# A nanobody against dTDP-4-dehydrorhamnose 3,5-epimerase

The target is a bacterial dTDP-4-dehydrorhamnose 3,5-epimerase.

Target sequence: MFLITCKKYNDKRGYFIESYNREEFASIDVNNIFVQDNLSFSLKAGTIRGLHFQKGSFEQSKLLKVISGSILDIFVDIRQDSPNFGKHFSYNLNSESGSLLIPRGFAHGFCSLEDNTLISYKVDNFYNKESESGIIWSDPDLNIKWPEFGNYEISEKDKELLSLKELIK

Starting nanobody, numbered sequentially along the chain: DVQLVESGGGVVQPGGSLRLSCVASGYTLSTYSNGWYRQAPGKEREKVAHINKERVTLYADSAKGRFTISRDESKNTVYLQMNSLRPEDTAAYYCRAKDLSTSVTYWGQGTLVTVSS

Co-folded model of the target and the binder:
């Protein structure tokens, strides 16, 4: 995966940024055709979403940017032939971090680090219910070190996800 | 004739720094995007960093926070500043230029970076 920074134009009013420009991104060999934009707002710090992916022909790359607040971003390599299969990676991201390009073949999730955290992400394939899948946030083999918040806000759907071991059997 | 000549490789201790240079001839940087790739023995060539003018930059996660790509149009040169080097950064490093109008890509011959004690 890749970290992408776009030029910020500052003045006394704030800033302007072309957060995505297809021609500019193509010039650095980011040739994804993004077809859907999502917003995710997390009211409380300690909100965990994920780990999510779509299978088969509905796999998604994601171009993620933190608009406000901050997150710990998590992705897990689930590419069967990868030397890093089952390995997880984490990054702290805020509104100054640029955009994170997460390729297909990764399960993705995050934990909000601040109240009122807003993220935006583009995907290069449409939502497909039958292909959607996920890995439980608390997977004992992944052993993700989530930030300590005492209590996490997690959807019932995400609490019921399988471990990676259960998914690949 | 577009030509790219890398320099600045060498042997360095873990935690050290190197600055790679790529001098371009046969074109001006203003009409090209530039990148650095690397290839360790027995591995595929991988993207390290890209820049299109000063408008957009891209880094691989392995380079995050340690490497900086930059351009100096007055010297027709692209740089890769590599800090906090690790043994896994040992590779041949290749400069890449992509013509923005034709999408044709050009490569340098490479410069070897060895990180060992």
């Amino acid at each position: 995966m890749f970290l992408i920074t776009c030029k910020k134009y500052n003045d006394k009013r704030g800033y302007f940024i072309e957060s995505y420009n297809r021609e500019e991104f193509a010039s650095i060999d980011v040739n994804n055709i993004f077809v859907q934009d999502n917003l995710s707002f997390s009211l409380k710090a300690g909100t965990i979403r994920g780990l999510h992916f779509q299978k088969g022909s509905f796999e998604q790359s994601k171009l993620l940017k933190v608009i406000s607040g901050s997150i710990l971003d998590i992705f897990v390599d689930i590419r069967q032939d990868s030397p890093n299969f089952g390995k997880h990676f984490s990054y702290n991201l805020n509104s100054e971090s640029g955009s994170l390009l997460i390729p297909r073949g990764f399960a993705h999730g995050f934990c909000s680090l601040e109240d009122n955290t807003l993220i935006s992400y583009k995907v290069d394939n449409f939502y497909n219910k039958e292909s959607e899948s996920g890995i439980i946030w608390s997977d004992p083999d992944l052993n993700i070190k989530w930030p300590e918040f005492g209590n996490y806000e997690i959807s019932e759907k995400d609490k019921e996800l399988l471990s990676l071991k259960e998914l690949i059997k | 004739d577009v030509q790219l000549v890398e320099s600045g490789g060498g042997v360095v201790q873990p935690g050290g720094s190197l600055r790679l240079s790529c001098v371009a001839s046969g074109y001006t940087l203003s009409t090209y995007s530039n990148g650095w790739y690397r290839q360790a023995p027995g591995k595929e060539r991988e993207k390290v960093a890209h820049i299109n003018k000063e408008r957009v930059t891209l880094y691989a996660d392995s380079a995050k926070g340690r490497f900086t790509i930059s351009r100096d149009e007055s010297k027709n040169t692209v740089y890769l500043q590599m800090n906090s080097l690790r043994p896994e950064d040992t590779a041949a490093y290749y400069c890449r230029a992509k013509d923005l109008s034709t999408s044709v890509t050009y490569w340098g011959q490479g410069t070897l970076v060895t990180v060992s004690s």

All structures and outcomes here are computed predictions, and none has been measured in an experiment.

## The CDR2 strand and the CDR3 charges

What happens when the starting nanobody receives V56S, L58H and K98L? Predicted affinity falls sharply. In CDR2, Val56 and Leu58 originally cover target Ile28, with Leu58 also touching target Phe2 and Ile4. In CDR3, Lys98 forms a salt bridge with target Asp29. The mutant cannot be placed reliably on the target. Losing both nonpolar packing and a charge pair may be responsible, and the starting design stays as the baseline.

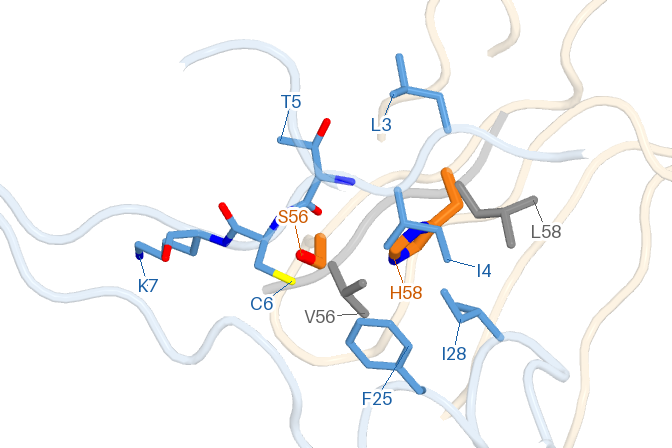
L58H and V56S, laid onto the baseline pose near target Ile4, Phe25 and Ile28, with old side chains gray, new ones orange and target residues blue. The close-ups each come from a single predicted structure, whose polar contacts are dashed; the text goes by what most predictions agree on, which may be fewer bonds.

How does the nanobody respond to L58I with R96Y? Predicted affinity is about the same. Ile58 covers target Phe2, Ile4 and Ile28 as leucine does, and CDR3 position 96 trades its salt bridge to target Asp29 for a hydrogen bond. Each replacement keeps its partners, which probably explains the tolerance. Neither is carried forward.

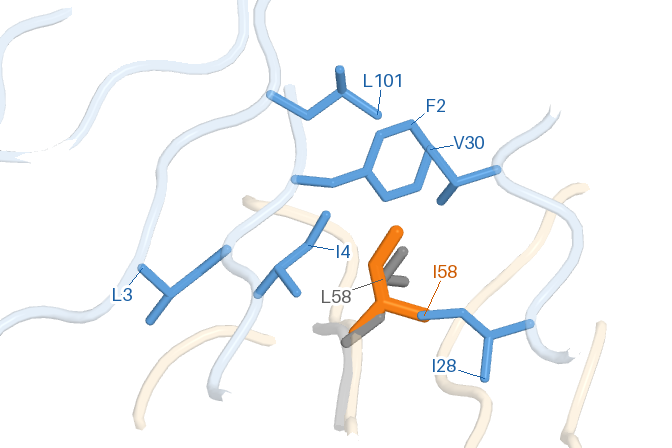
L58I beside target Phe2, Ile4 and Ile28.

What do N52S and Y59K do in CDR2? The predicted effect is neutral, so the baseline stands. Ser52 keeps a hydrogen bond to target Glu24 but loses the asparagine's contacts with target Ser27. Position 59 bonds to target Leu3 through its backbone, which lysine can do just as tyrosine does. Other polar contacts come and go with no evident net benefit.

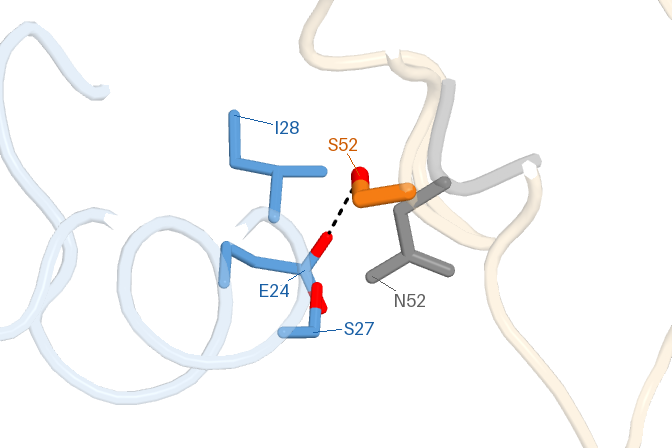
N52S near target Glu24, Ser27 and Ile28.

What if R96Y is paired with K98E? The predicted effect is strongly negative, and no dependable pose emerges. Both CDR3 salt bridges to target Asp29 are removed, and an acid replaces a base that faced it. Since R96Y is tolerated alongside L58I, suspicion falls on the charge reversal or on losing both positive charges at once. The pair is dropped.

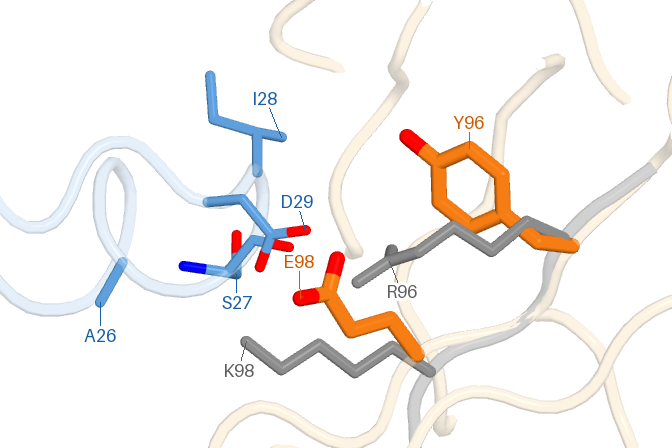
K98E and R96Y, laid onto the baseline pose near target Ser27 and Asp29.

## The CDR2 turn and its neighbours

How does E54K fare on its own? Predicted affinity rises. Glu54, in the CDR2 turn, only grazes target Lys7, whereas Lys54 lies against target Glu24 and forms a salt bridge with it. A positive side chain plausibly suits this acidic area, which also includes target Glu18. This mutant becomes the baseline.

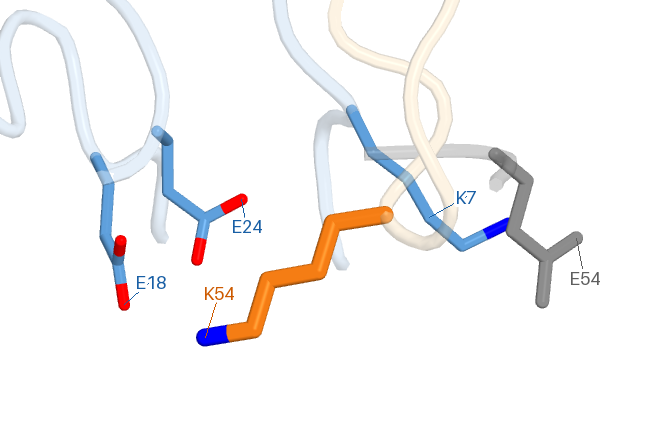
E54K among target Lys7, Glu18 and Glu24.

What comes of combining S33A, V56T and T105I? Predicted binding is essentially unchanged. Ala33 in CDR1 rests on target Ser27, where serine made a backbone hydrogen bond. Thr56 makes only glancing contacts in place of valine's packing on target Cys6, Phe25 and Ile28, and position 105 has no steady contact either way. The contacts do not explain why these losses cost so little. The baseline is retained.

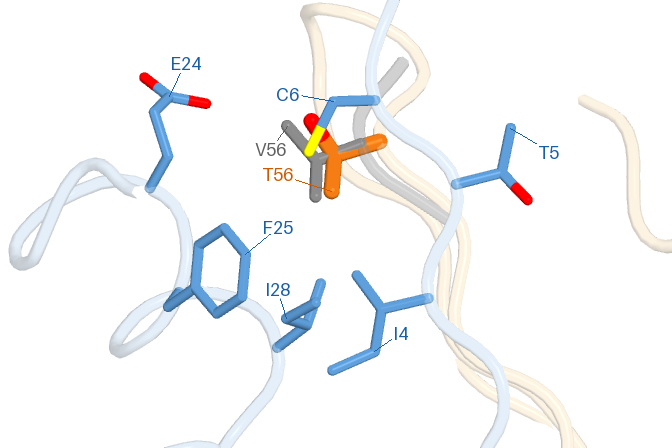
V56T near target Cys6, Phe25 and Ile28.

Do Y59R and L100I alter the prediction? Predicted affinity holds about level, and neither is kept. Arg59 preserves the backbone bond to target Leu3, and Ile100 in CDR3 leans on target Ser27 as leucine does. Binder Val56 loses some packing, but the two replaced positions do the same jobs as before.

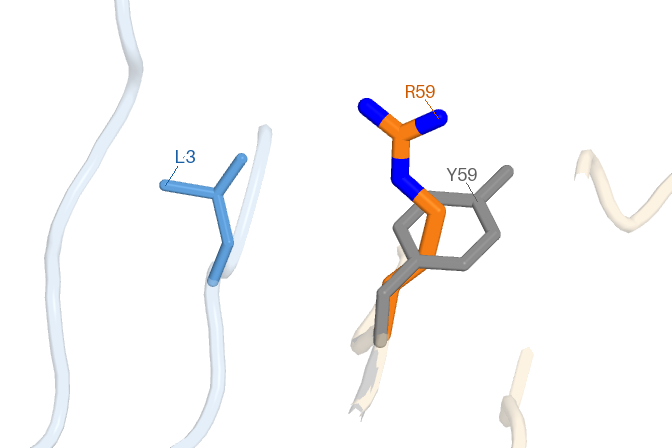
Y59R beside target Leu3.

What about R55L and T57L, both in CDR2? The pair is predicted to improve binding and enters the baseline. Arg55 by now scarcely reaches target Thr5, while Leu55 settles against target Lys7. Leu57 keeps the backbone bond to target Thr5, though threonine's additional hydrogen bond is gone. Extra nonpolar contact may account for the gain, but neither leucine can be credited alone.

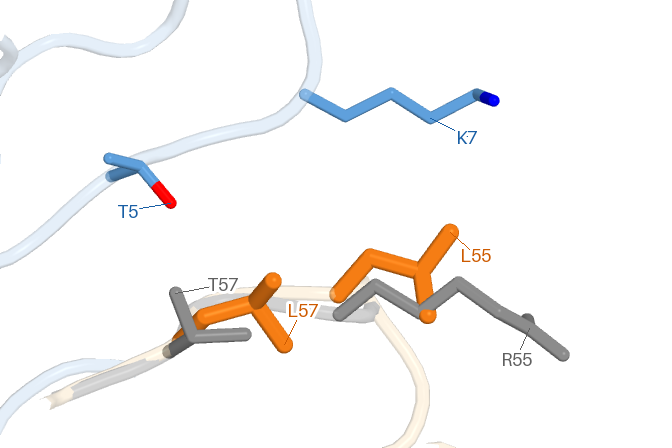
T57L and R55L beside target Thr5 and Lys7.

What follows from H50L, V56T and Y59N together? Predicted affinity is higher, and all three are carried forward. Leu50 covers target Ile28 and Asp29 without histidine's hydrogen bond, and framework Lys47 gains a salt bridge to that aspartate. Asn59 gives up the backbone bond to target Leu3 and lies against target Phe2.

The CDR2 strand appears to slide by one residue. Thr56 takes over from Leu57 in pairing with the backbone of target Thr5, Leu58 pairs with target Leu3, and Lys54 pairs with target Lys7. Leu55 now touches target Cys6, and Leu57 faces target Phe2, Ile4 and Ile28. This new register may suit the leucines better, and it means earlier lessons about these positions need not transfer.

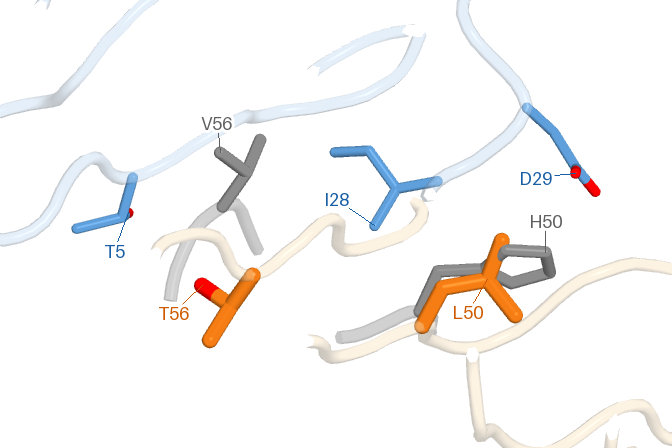
V56T and H50L near target Thr5, Ile28 and Asp29, with the old binder laid onto the new pose.

## The surface around target Phe2, Ile28 and Asp29

What does the reversal L50H do alone? It is predicted to impair binding, so Leu50 stays. Histidine still touches target Ile28 and Asp29, but binder Lys47 loses its salt bridge to Asp29. This isolates a preference for leucine in the present baseline, perhaps because it fits against Ile28 while leaving room for the lysine.

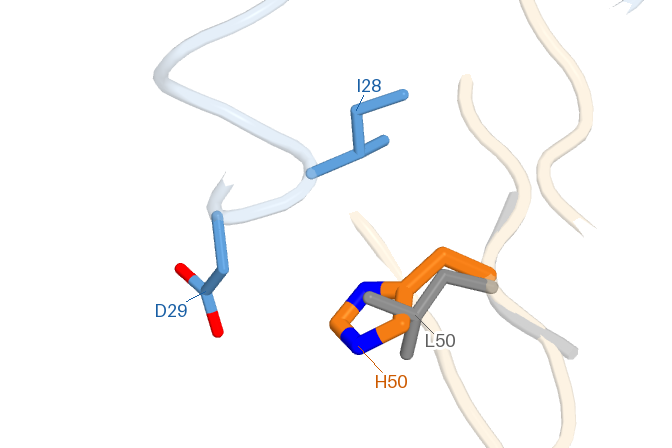
L50H beside target Ile28 and Asp29.

How does L58W behave? Predicted affinity falls, and Leu58 is retained. Tryptophan keeps the backbone bond to target Leu3, but its ring finds no steady packing. Binder Lys47 trades its salt bridge with target Asp29 for a bond to that residue's backbone, and binder Asn52 leaves target Ile28. The added bulk may nudge the interface out of its preferred fit.

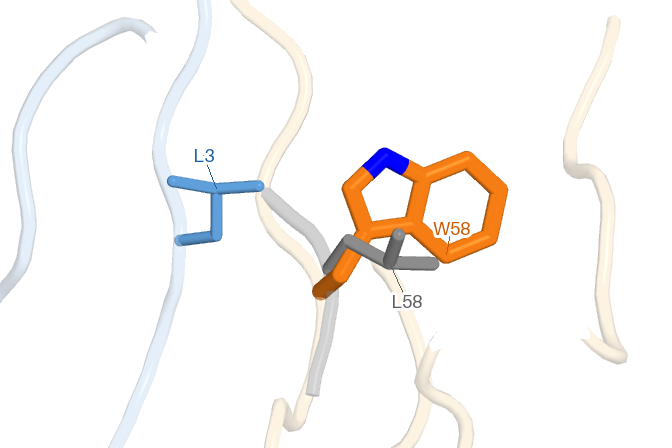
L58W beside target Leu3.

And L57F, one position along the strand? The predicted effect is large and negative, so it is discarded. Phenylalanine touches target Phe2, Ile4 and Ile28 as leucine does, and even reaches target Val30. However, binder Lys47 loses both its packing on target Phe2 and its salt bridge to target Asp29, which binder Leu50 also stops touching. The ring probably crowds its neighbours, so a wider reach need not mean a better fit.

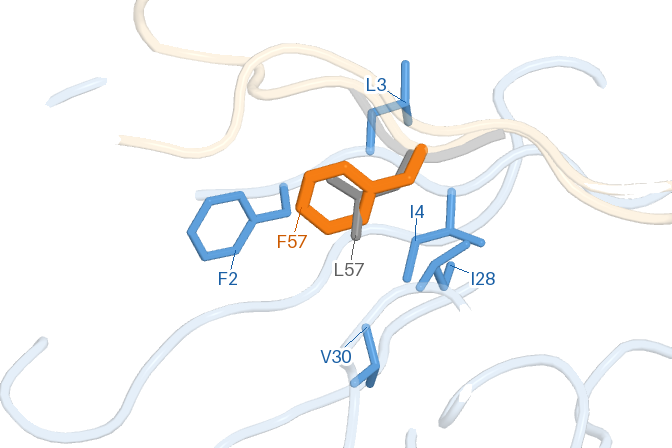
L57F among target Phe2, Ile4, Ile28 and Val30.

What happens when L50H is joined by K98L? Predicted affinity is lower than the baseline's. His50 touches target Ile28 but not Asp29, and Leu98 rests on target Ser27 instead of forming the lysine's salt bridge to Asp29. Because L50H is unfavorable by itself, the cost of K98L remains uncertain. Neither is adopted.

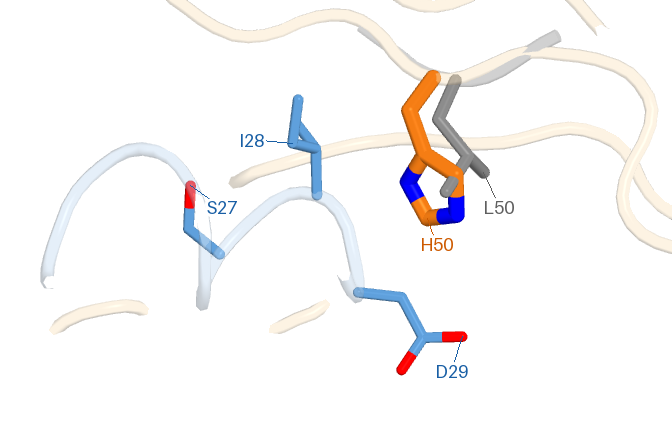
L50H near target Ser27, Ile28 and Asp29.

How about L50H with L57T? Predicted affinity drops steeply, and the baseline stays. His50 keeps leucine's partners, but Thr57 leaves target Phe2, Ile4 and Ile28 and pairs with the backbone of target Thr5. Binder Leu58 returns to target Phe2 and Ile4, while binder Lys54 loses its backbone bond to target Lys7. The strand seems to slip into its old register. The drop exceeds that of L50H alone, suggesting that Leu57 helps anchor the newer one.

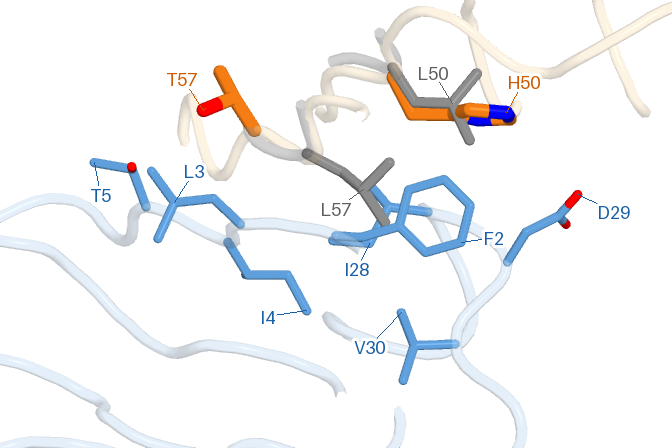
L57T and L50H near target Phe2, Ile4, Thr5, Ile28 and Asp29.

## CDR2 and the flanking loops

What is the result of S33N, N52L and T56S? The predicted effect is negative, and the set is left behind. Asn33 and Ser56 preserve the bonds to the backbones of target Ser27 and Thr5, respectively. Leu52 lies against target Ser27 and Ile28 but cannot make asparagine's hydrogen bonds to Ser27 and the backbone of target Glu24. Binder Lys54 also loses its packing on Glu24. The missing polar contacts are a plausible cause, though no replacement is isolated.

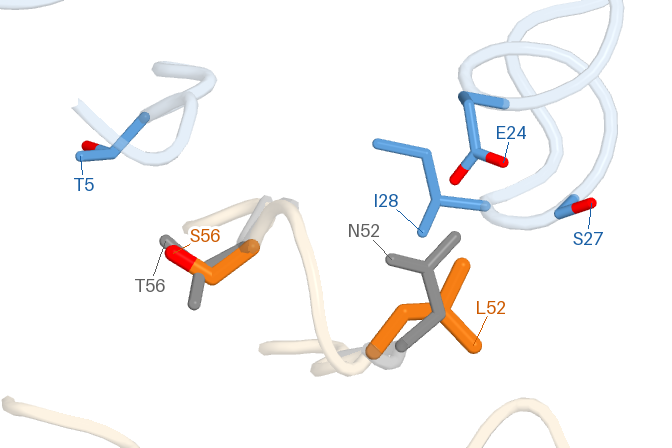
N52L and T56S near target Thr5, Glu24, Ser27 and Ile28.

How do L57T and K98L act together? They are predicted to impair binding and are not kept. Thr57 again exchanges nonpolar packing for a backbone bond to target Thr5, with binder Leu58 moving onto target Phe2 and Ile4. Leu98 only brushes target Asp29, where lysine made a salt bridge. Either the apparent return to the old register or the lost charge could contribute.

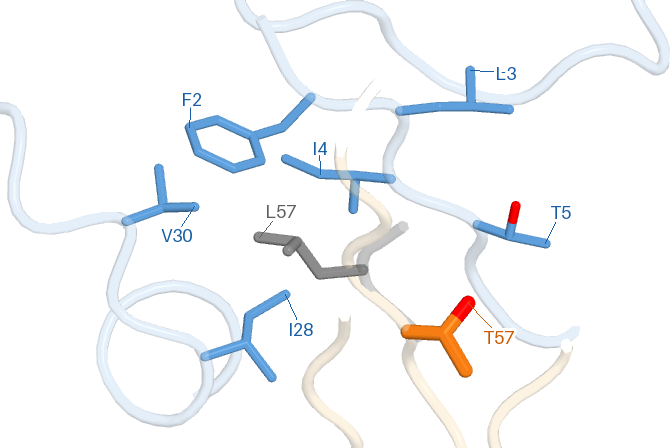
L57T near target Phe2, Ile4, Thr5 and Ile28.

What do I51L, N52S and T56P bring? Predicted affinity is much lower, leaving the baseline in place. Position 51 hardly meets target Ile28 in either form, and Ser52 retains only the hydrogen bond to target Ser27. Pro56 loses the backbone pairing with target Thr5, and binder Lys47 and Lys54 lose their salt bridges. Proline has no backbone NH to donate, making it the likeliest culprit within a paired strand.

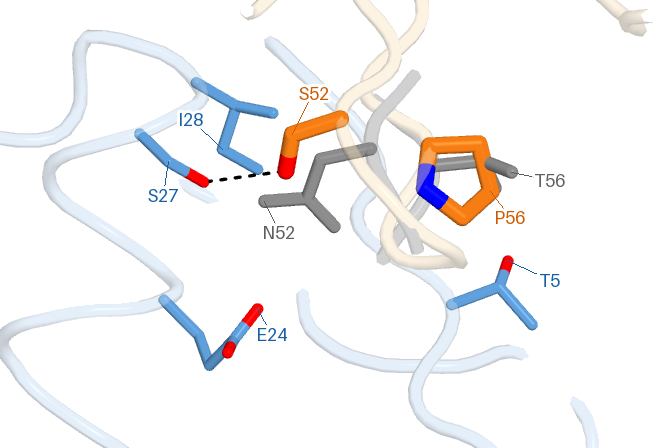
T56P and N52S near target Thr5, Glu24, Ser27 and Ile28.

What is the effect of L50E with L57S? Predicted affinity falls a long way, and both are rejected. Glu50 still touches target Ile28 but brings a negative charge close to target Asp29. Ser57 pairs with the backbone of target Thr5 and abandons leucine's packing on target Phe2, Ile4 and Ile28. Repulsion and lost nonpolar contact probably both play a part.

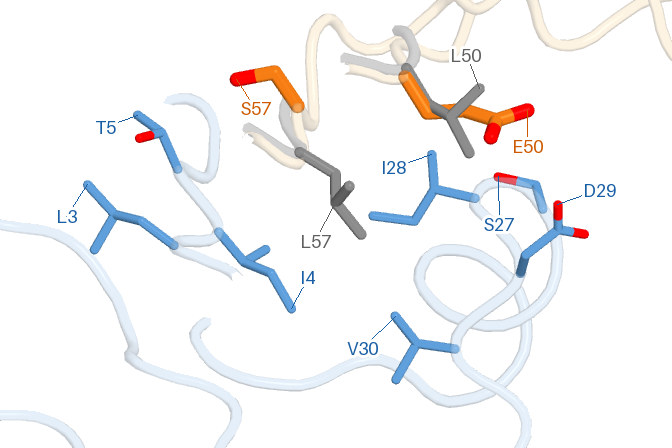
L57S and L50E near target Ile4, Thr5, Ile28 and Asp29.

## What this target wants from a binder

The best design overall carries H50L, E54K, R55L, V56T, T57L and Y59N. Its predicted affinity is far higher than that of the starting nanobody, and its interface is modelled with confidence.

Final sequence: DVQLVESGGGVVQPGGSLRLSCVASGYTLSTYSNGWYRQAPGKEREKVALINKKLTLLNADSAKGRFTISRDESKNTVYLQMNSLRPEDTAAYYCRAKDLSTSVTYWGQGTLVTVSS

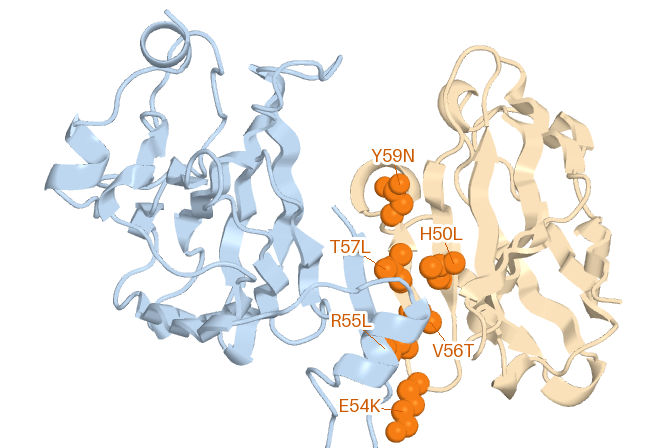
The final complex, with the target pale blue, the binder pale orange and the side chains that differ from the start as orange spheres.

The predictions favor a CDR2 strand that runs along the target's N-terminal segment. Binder positions 54, 56, 58 and 60 pair through their backbones with target Lys7, Thr5, Leu3 and Met1. Between them, medium-sized aliphatic side chains cover the target's nonpolar surface: Leu57 on Phe2, Ile4 and Ile28, and Leu55 on Cys6, Phe25 and Ile28. Binder Leu50 also covers target Ile28 and is preferred to histidine.

Around this core, the predictions favor positive charge, with Lys54 facing target Glu18 and Glu24, and Lys47, Arg96 and Lys98 facing target Asp29. Tyrosine at 96 appears tolerable in the starting design while Lys98 remains. Binder Asn52 supplies hydrogen bonds to target Glu24 and Ser27, and framework Asp61 and Lys64 extend the interface to target Tyr91.

In the final register, the predictions disfavor phenylalanine at 57 and tryptophan at 58. On evidence from combined replacements, they also argue against small polar residues at 57, proline at 56 and acidic side chains near target Asp29.